The target was an archaeal protein from the Methanobacteriaceae containing a tRNA-guanine(15) transglycosylase-like domain. Its binding site lay across charged helices and the loops beside them.

Target sequence, possibly one domain of the protein: MKNIKKIKSKNNNNKISWRQKSMIKIKSHDGPARLGQLDDTITPTVIDYKSVKKAECVKMPYKIQEEIAEEYVKQTIELAKNEENKDKYAVIQGAQYTDLRVKCAKELEKDGYTKLIFANSDELLRNPKELLDIIIACRENLNATTALYFPFAPTQMLAILTYIGIDIFDNSRAIYESQNNNLMTTTNVYPYENYRIAEDILEENINQLNFAIKEIQENIKNKTLRNLTEQKAATSPEAMTLHRLLDKNHGDYLLKYTQLY

Starting nanobody (VHH): QVQLVESGGALVQPGGSLRLSCAASGRTFIIGSARWYRQAPGKEREWVAYILLSGDFKLYEDSVKGRFTISRDDARNTVYLQMNSLKPEDTAVYYCAARKRFTPSNNYYWGQGTQVTVSS

Folding the sequences together gives this model.
Amino acid sequence: MKNIKKIKSKNNNNKISWRQKSMIKIKSHDGPARLGQLDDTITPTVIDYKSVKKAECVKMPYKIQEEIAEEYVKQTIELAKNEENKDKYAVIQGAQYTDLRVKCAKELEKDGYTKLIFANSDELLRNPKELLDIIIACRENLNATTALYFPFAPTQMLAILTYIGIDIFDNSRAIYESQNNNLMTTTNVYPYENYRIAEDILEENINQLNFAIKEIQENIKNKTLRNLTEQKAATSPEAMTLHRLLDKNHGDYLLKYTQLY
Amino acid sequence: QVQLVESGGALVQPGGSLRLSCAASGRTFIIGSARWYRQAPGKEREWVAYILLSGDFKLYEDSVKGRFTISRDDARNTVYLQMNSLKPEDTAVYYCAARKRFTPSNNYYWGQGTQVTVSS
Repeated sequence: MKNIKKIKSKNNNNKISWRQKSMIKIKSHDGPARLGQLDDTITPTVIDYKSVKKAECVKMPYKIQEEIAEEYVKQTIELAKNEENKDKYAVIQGAQYTDLRVKCAKELEKDGYTKLIFANSDELLRNPKELLDIIIACRENLNATTALYFPFAPTQMLAILTYIGIDIFDNSRAIYESQNNNLMTTTNVYPYENYRIAEDILEENINQLNFAIKEIQENIKNKTLRNLTEQKAATSPEAMTLHRLLDKNHGDYLLKYTQLY
Repeated sequence: QVQLVESGGALVQPGGSLRLSCAASGRTFIIGSARWYRQAPGKEREWVAYILLSGDFKLYEDSVKGRFTISRDDARNTVYLQMNSLKPEDTAVYYCAARKRFTPSNNYYWGQGTQVTVSS
């Protein structure tokens, strides 16, 4: 109930309920990672990317001059301010610039949004230093109850992205990989060009994605998520690079949230 | 090659004030968004303040909030850190770091630092 937007009506018995914005109710954590609930769903979770309703934003390339990125972020904030339904997702724009992303995220939260999407997620995955800098800086500058949504993540990245504070993923990468005849296991993505499973591969990739998320949830409960991230990184050079950069550059962030309760 | 130069560091008594400046040498480096960092003896360098390219957005580390103000003067191509109500724990070498304008680069360029000492 508390995570579902109510329409105006009479109160619990006879009055219009006020609009409630969906926000994460944190249940527990393992370092910066959080196990929580958003509406009817335990987080971290995978959603259908087609079901996401977003406030309008100004899209921009990942590599763009800071002057232009700042102007597009300003316009994005103004478009989001004019949106009446603050239970929509809002997009964190700002290209490759960490502090511009923080400005965008803080202004969107100030304006009433509680569910935020990282723009340019595919480019961020290919730029591990900026990926970490941007997500961590946003997490540190937002309320803990504000949900962070990272689109298009492959399964090997889910654990480490959750570990640094991502709450929501989607099925868009599973769909993309299925269209390219790639198998997404809970650990990595593998090409299967000689494999004849086209009508089944999407269902399998979605099942694998769902298993990966449940595994992450259990490791948060057990305080073993860091170990899981290391396991998933063992067969993924990209995830291993993120892991090494996280420890090199963001040790204070990890210590802040990994202390005994 | 250093293109940013900090100045204004000094010895000052507790409760005093200082203004640090960060200026770019020559006309080829136009300061974009900028940051101040500090490093106390035996400690890791820590972030202090941030100012966006336009000056419309600023962030401060909690321990300096309300005491320090970051600002910029684009006509002089200079960034400032006004430090008020200085405490002994503010003693550090202060570094300016800035992006170069009119490039799609995320790189920060650093100055050499200026010493601030707060002591009686």

The target's helices presented acidic E66, E67, E70 and D99 alongside basic K74, K103 and K106, and its loops supplied K63, I64, Q65, Q96 and Y97. All structures and binding effects described here were computed, and none was measured. Numbering is sequential along each chain and follows no antibody scheme. Each variant was made from, and compared with, the best nanobody so far, called the incumbent.

The first variant was S33->Y/R99->E/F102->H. Binder S33 had hydrogen-bonded to target E66, binder R99 had formed a salt bridge with the same glutamate, and binder F102 had rested on target E67. The edits were predicted to impair binding severely, leaving no reliable model of the complex. Placing an acid opposite E66 plausibly caused repulsion, although the other edits may have contributed.

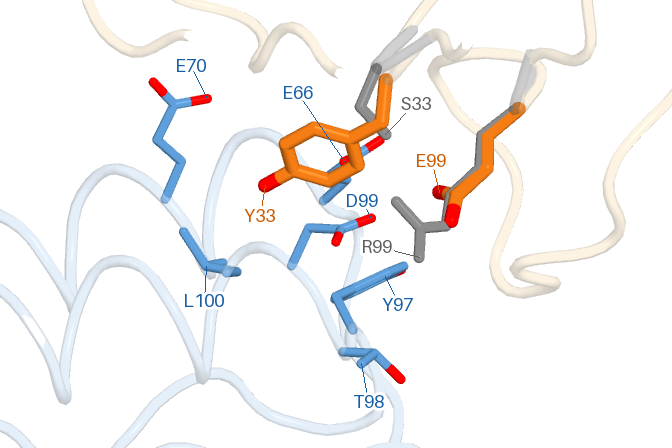
R99->E and S33->Y are laid onto the earlier pose near target E66, Y97 and D99, with old side chains gray, new ones orange and target residues blue. Each close-up shows one of several predicted models, with close polar atoms joined by dashes; a bond that most other predictions lack is treated as absent in the text.

Next came S54->M/R101->L/S105->I. Binder S54 had hydrogen-bonded to target E70, binder R101 had paired with target E67, and binder S105 had grazed target Q96 and Y97. A large impairment of binding was predicted, and the nanobody could not be placed with confidence. Hydrophobic replacements probably deprived the two glutamates of polar partners.

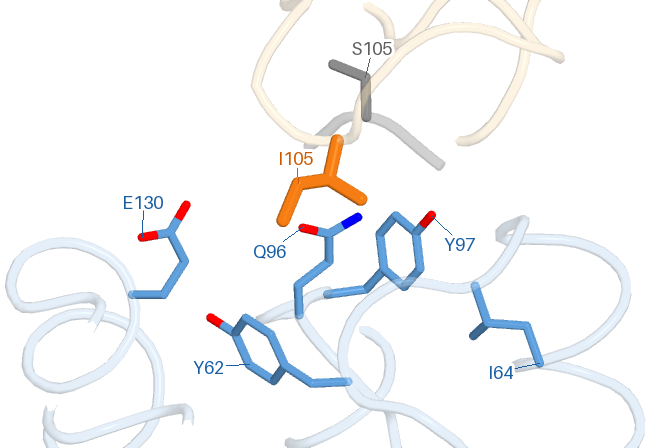
S105->I is overlaid on the earlier pose beside target I64, Q96 and Y97.

In K58->T/P104->V, the old lysine had made no lasting contact, while the CDR3 proline had touched target I64 and formed a backbone hydrogen bond with target Q96. This variant was predicted to improve binding and became the incumbent. Binder V104 kept both interactions and also reached target K63, whereas binder T58 stayed free. Valine may have fitted this loop better, but neither edit was tested alone.

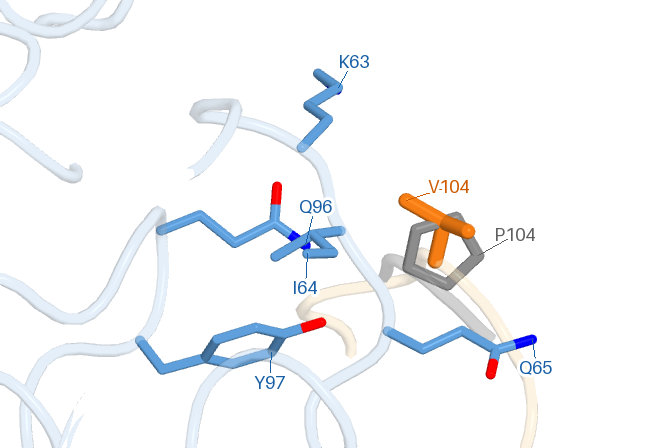
P104->V is shown against target K63, I64 and Q96.

L53->P/V104->P changed that valine and a CDR2 leucine, which had lain against target E66 and E67 with its backbone bonded to E70. The pair was predicted to impair binding greatly. Binder P53 touched only target E66, and binder P104 did not reach target K63. Thinner contact at both positions may have accounted for the loss.

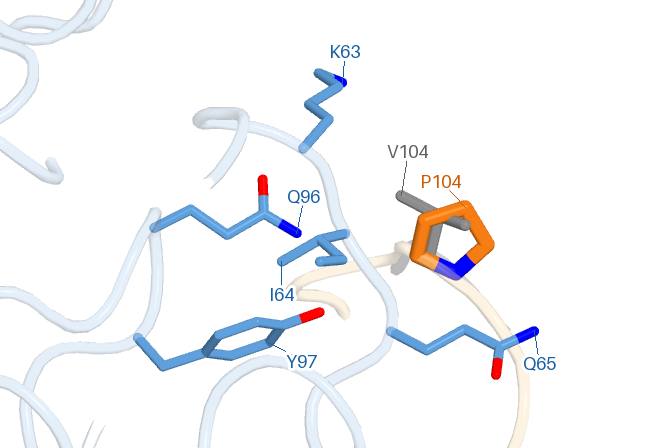
V104->P appears beside target K63, I64 and Q96.

Y50->K/F57->D/L59->T replaced three CDR2 side chains: the tyrosine had covered target D99, the phenylalanine target K103 and K106, and the leucine target V102 and K106. Binding was predicted to be impaired. Binder K50 and D57 formed salt bridges with target D99 and K103 respectively, but binder T59 lost contact, and neighbouring L52 and S54 gave up interactions too. The new charge pairs apparently could not repay the lost packing.

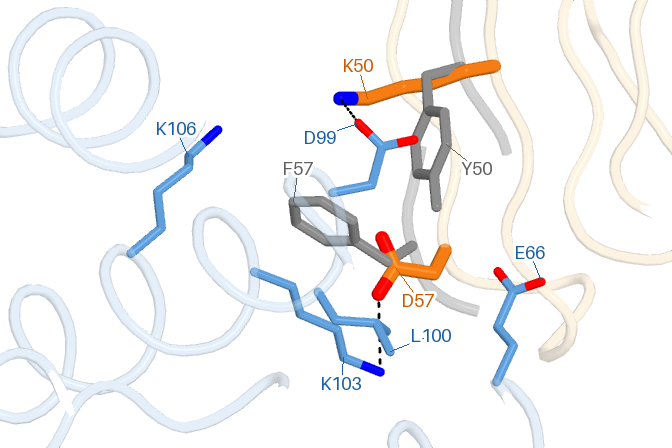
F57->D and Y50->K are drawn with target D99, K103 and K106.

F57->H/F102->R exchanged two phenylalanines, the first lying on target K103 and K106 and the second on target E67. It was predicted to impair binding sharply. No dependable pose emerged, so the cause remained uncertain, though both sites may have preferred a broad nonpolar ring.

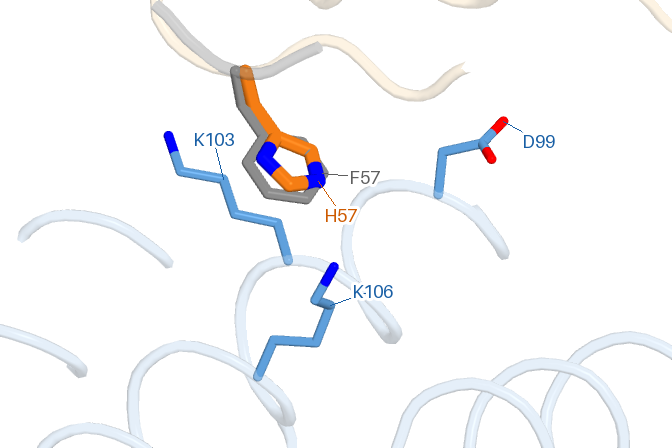
F57->H is shown near target D99, K103 and K106.

In L52->Y/D56->H, the leucine had nestled among target E70, L100 and K103. The aspartate had formed salt bridges with target K74 and K103 while sitting near the like-charged E70. The prediction was for severely impaired binding, without a credible complex. Tyrosine may have been too bulky, and histidine would have given up the attraction to the lysines.

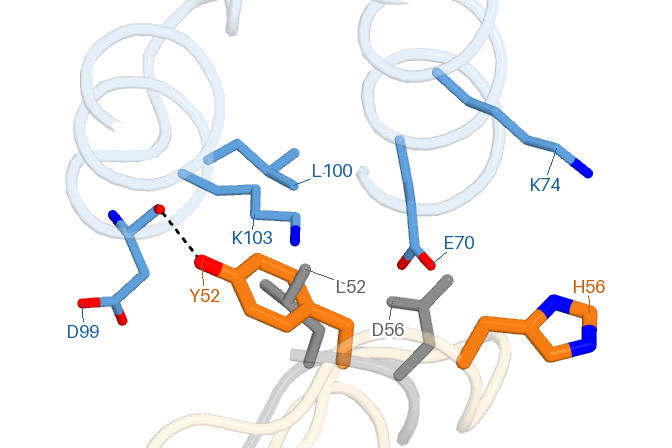
L52->Y and D56->H appear with target E70, K74, L100 and K103.

T58->K/V104->P/N107->D altered two residues without persistent contacts, plus the valine on target K63 and I64. These edits were predicted to impair binding greatly. Binder K58 and D107 found no steady partner, binder P104 touched target Q65 in place of K63, and binder L53 lost its backbone bond to target E70. Such modest shifts did not fully explain so large an effect.

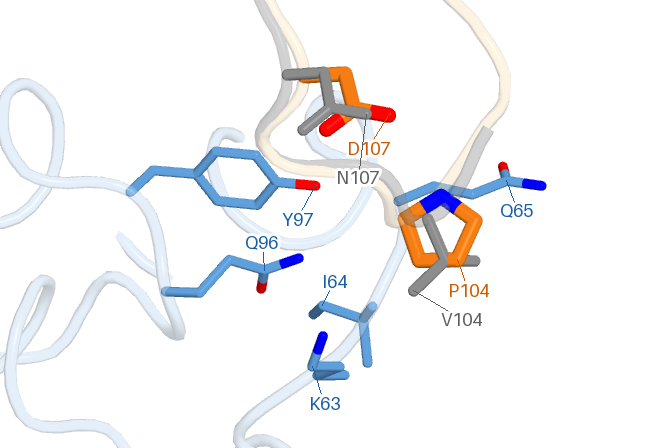
V104->P and N107->D are shown with target K63, I64 and Q65.

T103->F/V104->Y put aromatic rings at adjacent CDR3 positions. The threonine had only brushed target Q65, E66 and Y97, and the valine had leaned on target K63 and I64. Predicted binding was heavily impaired. No trustworthy pose was found, perhaps because two large rings crowded the target's loops.

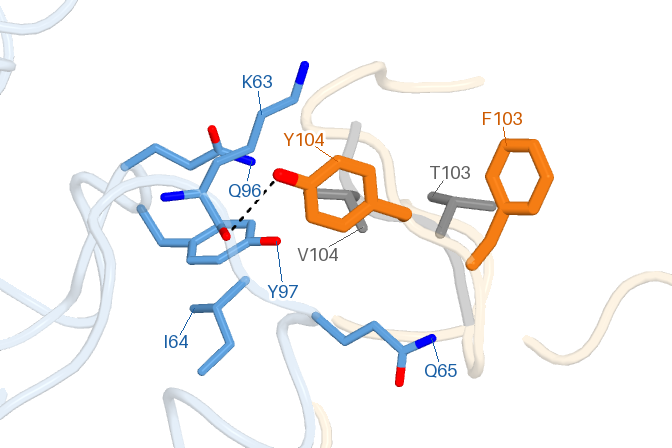
V104->Y and T103->F are drawn beside target I64, Q65 and Y97.

L53->W/V104->P replaced the leucine beside target E66, E67 and E70, along with the same valine. The variant was predicted to impair binding. Binder W53 touched all three glutamates and hydrogen-bonded to E70, but binder P104 retained only target I64. Binder L52 also lost target L100 and K103, and binder S54 its backbone bond to target E70, suggesting that the tryptophan fitted at its neighbours' expense.

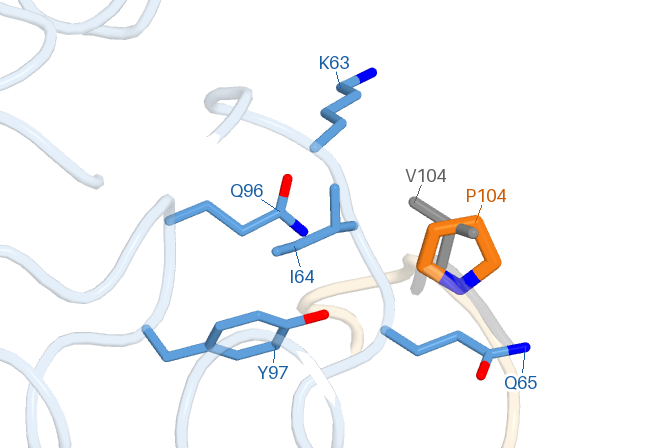
V104->P is seen next to target K63, I64 and Q96.

L52->T/L53->P/Y108->W changed both CDR2 leucines, the first against target E70, L100 and K103 and the second against target E66, E67 and E70, plus a CDR3 tyrosine that skimmed target D99. The combination was predicted to improve binding, and all three edits were carried forward. Binder T52 hydrogen-bonded to target E70, binder P53 lay on target E66 and E67, and binder W108 remained marginal. Binder S54 gained a hydrogen bond to target K74. A small hydroxyl side chain plausibly suited the glutamate, though no edit was isolated. Proline at 53, earlier part of a losing pair, was evidently tolerated in this setting.

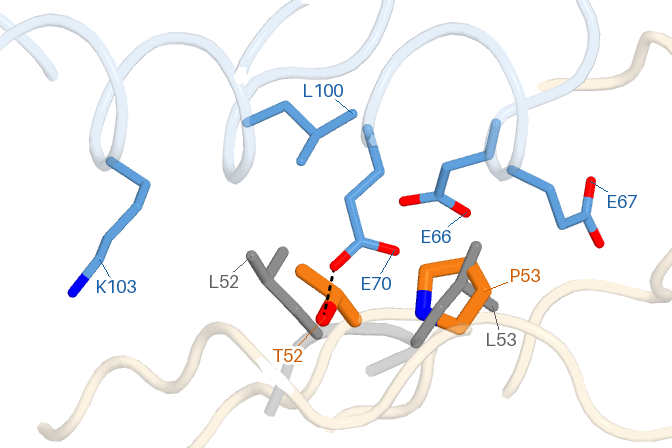
L53->P and L52->T are shown with target E66, E67 and E70.

In Y50->N/R101->T, the tyrosine had hydrogen-bonded to target E66 and covered D99, and the arginine had formed a salt bridge with target E67. A severe impairment of binding was predicted, with no well-defined complex. Both replacements may have been too short to reach these acids.

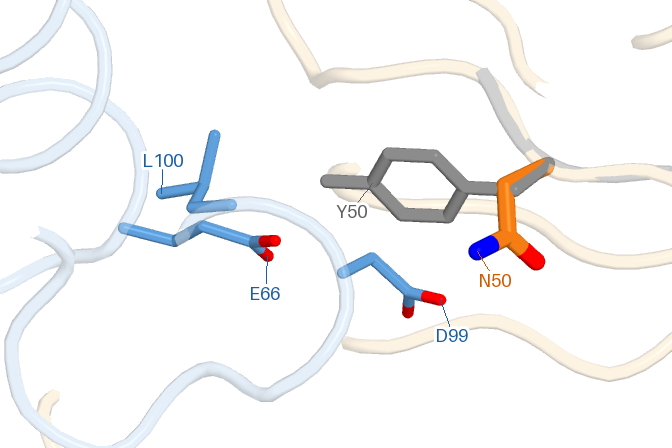
Y50->N is superimposed on the earlier pose near target E66, D99 and L100.

I30->S/K100->Q edited a CDR1 residue and a CDR3 residue, neither in steady touch with the target. It was predicted to improve binding and became the incumbent. The new side chains made no lasting contacts either, so the interface offered no direct explanation.

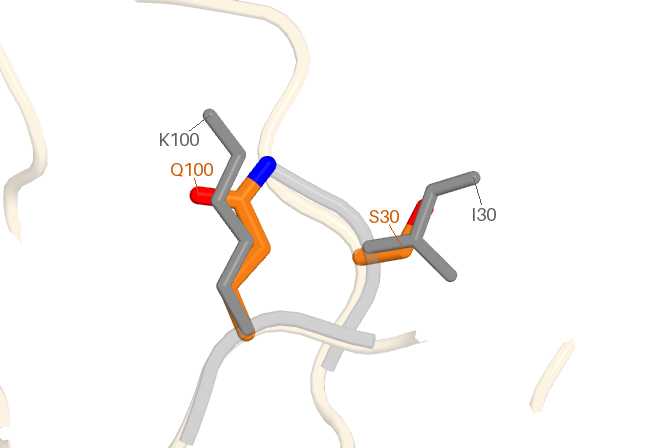
I30->S and K100->Q are shown with no target residue near enough to draw.

Y50->K/P53->V/R101->G replaced the tyrosine on target E66 and D99, the proline on target E66 and E67, and an arginine that by then only grazed E67. The edits were predicted to impair binding greatly, and the nanobody's placement became uncertain. Losing the tyrosine's interactions and making two loops more flexible could each have contributed.

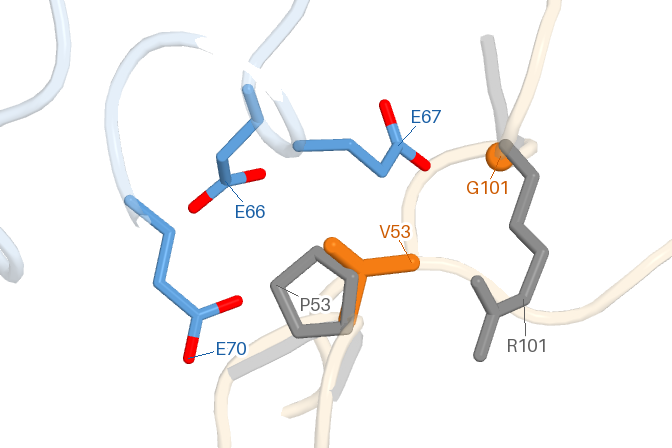
P53->V and R101->G are laid onto the earlier pose by target E66, E67 and E70.

S33->A/R99->N changed two partners of target E66: the hydrogen-bonding serine, and the salt-bridging arginine, which also lay against target Y97. Binding was predicted to be severely impaired, with no convincing pose. As in the first variant, E66 probably lost important partners, but the two positions were never changed separately.

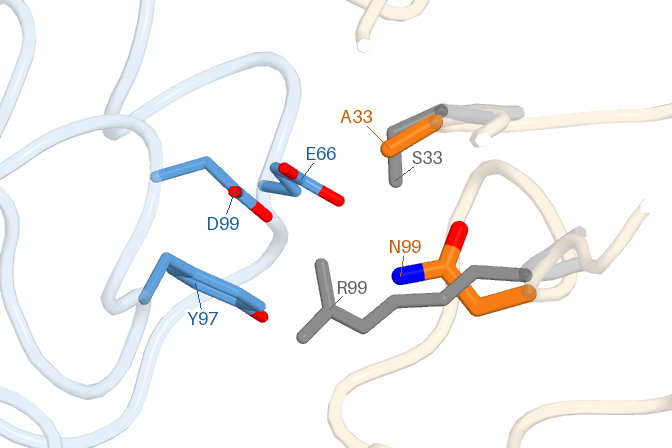
R99->N and S33->A are overlaid on the earlier pose with target E66, Y97 and D99.

The best design overall carried I30->S/L52->T/L53->P/K58->T/K100->Q/P104->V/Y108->W. Together these edits were predicted to improve binding greatly over the start, with a confidently modelled interface.

Final nanobody: QVQLVESGGALVQPGGSLRLSCAASGRTFSIGSARWYRQAPGKEREWVAYITPSGDFTLYEDSVKGRFTISRDDARNTVYLQMNSLKPEDTAVYYCAARQRFTVSNNWYWGQGTQVTVSS

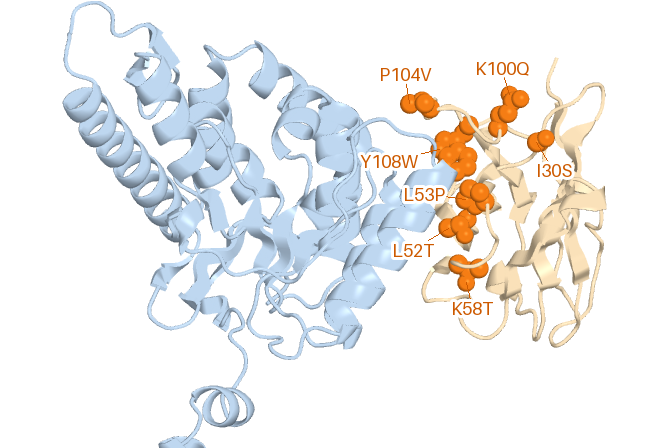
The whole final complex shows the target in pale blue and the binder in pale orange, with side chains that differ from the start as orange spheres.

The predictions favored a binder that met the target's acids with hydrogen-bond donors and positive charges. Binder S33, Y50 and R99 surrounded target E66, binder R35 paired with target D99, and the small hydroxyl residues T52 and S54 engaged target E70. Binder D56 supplied a negative charge for target K74, and binder N106 hydrogen-bonded to target E130. Around this polar network they favored nonpolar packing: binder F57 and L59 near target K103, binder P53 and F102 on target E67, and a compact valine at binder 104 against target K63, I64 and Q65.

Because edits always came in groups, the cautions were inferences. The predictions disfavored variants that stripped target E66 of its partners, traded CDR2 packing for salt bridges, replaced the binder's aromatics at 50, 57 or 102, put large rings at binder 52, 103 or 104, or returned proline to 104.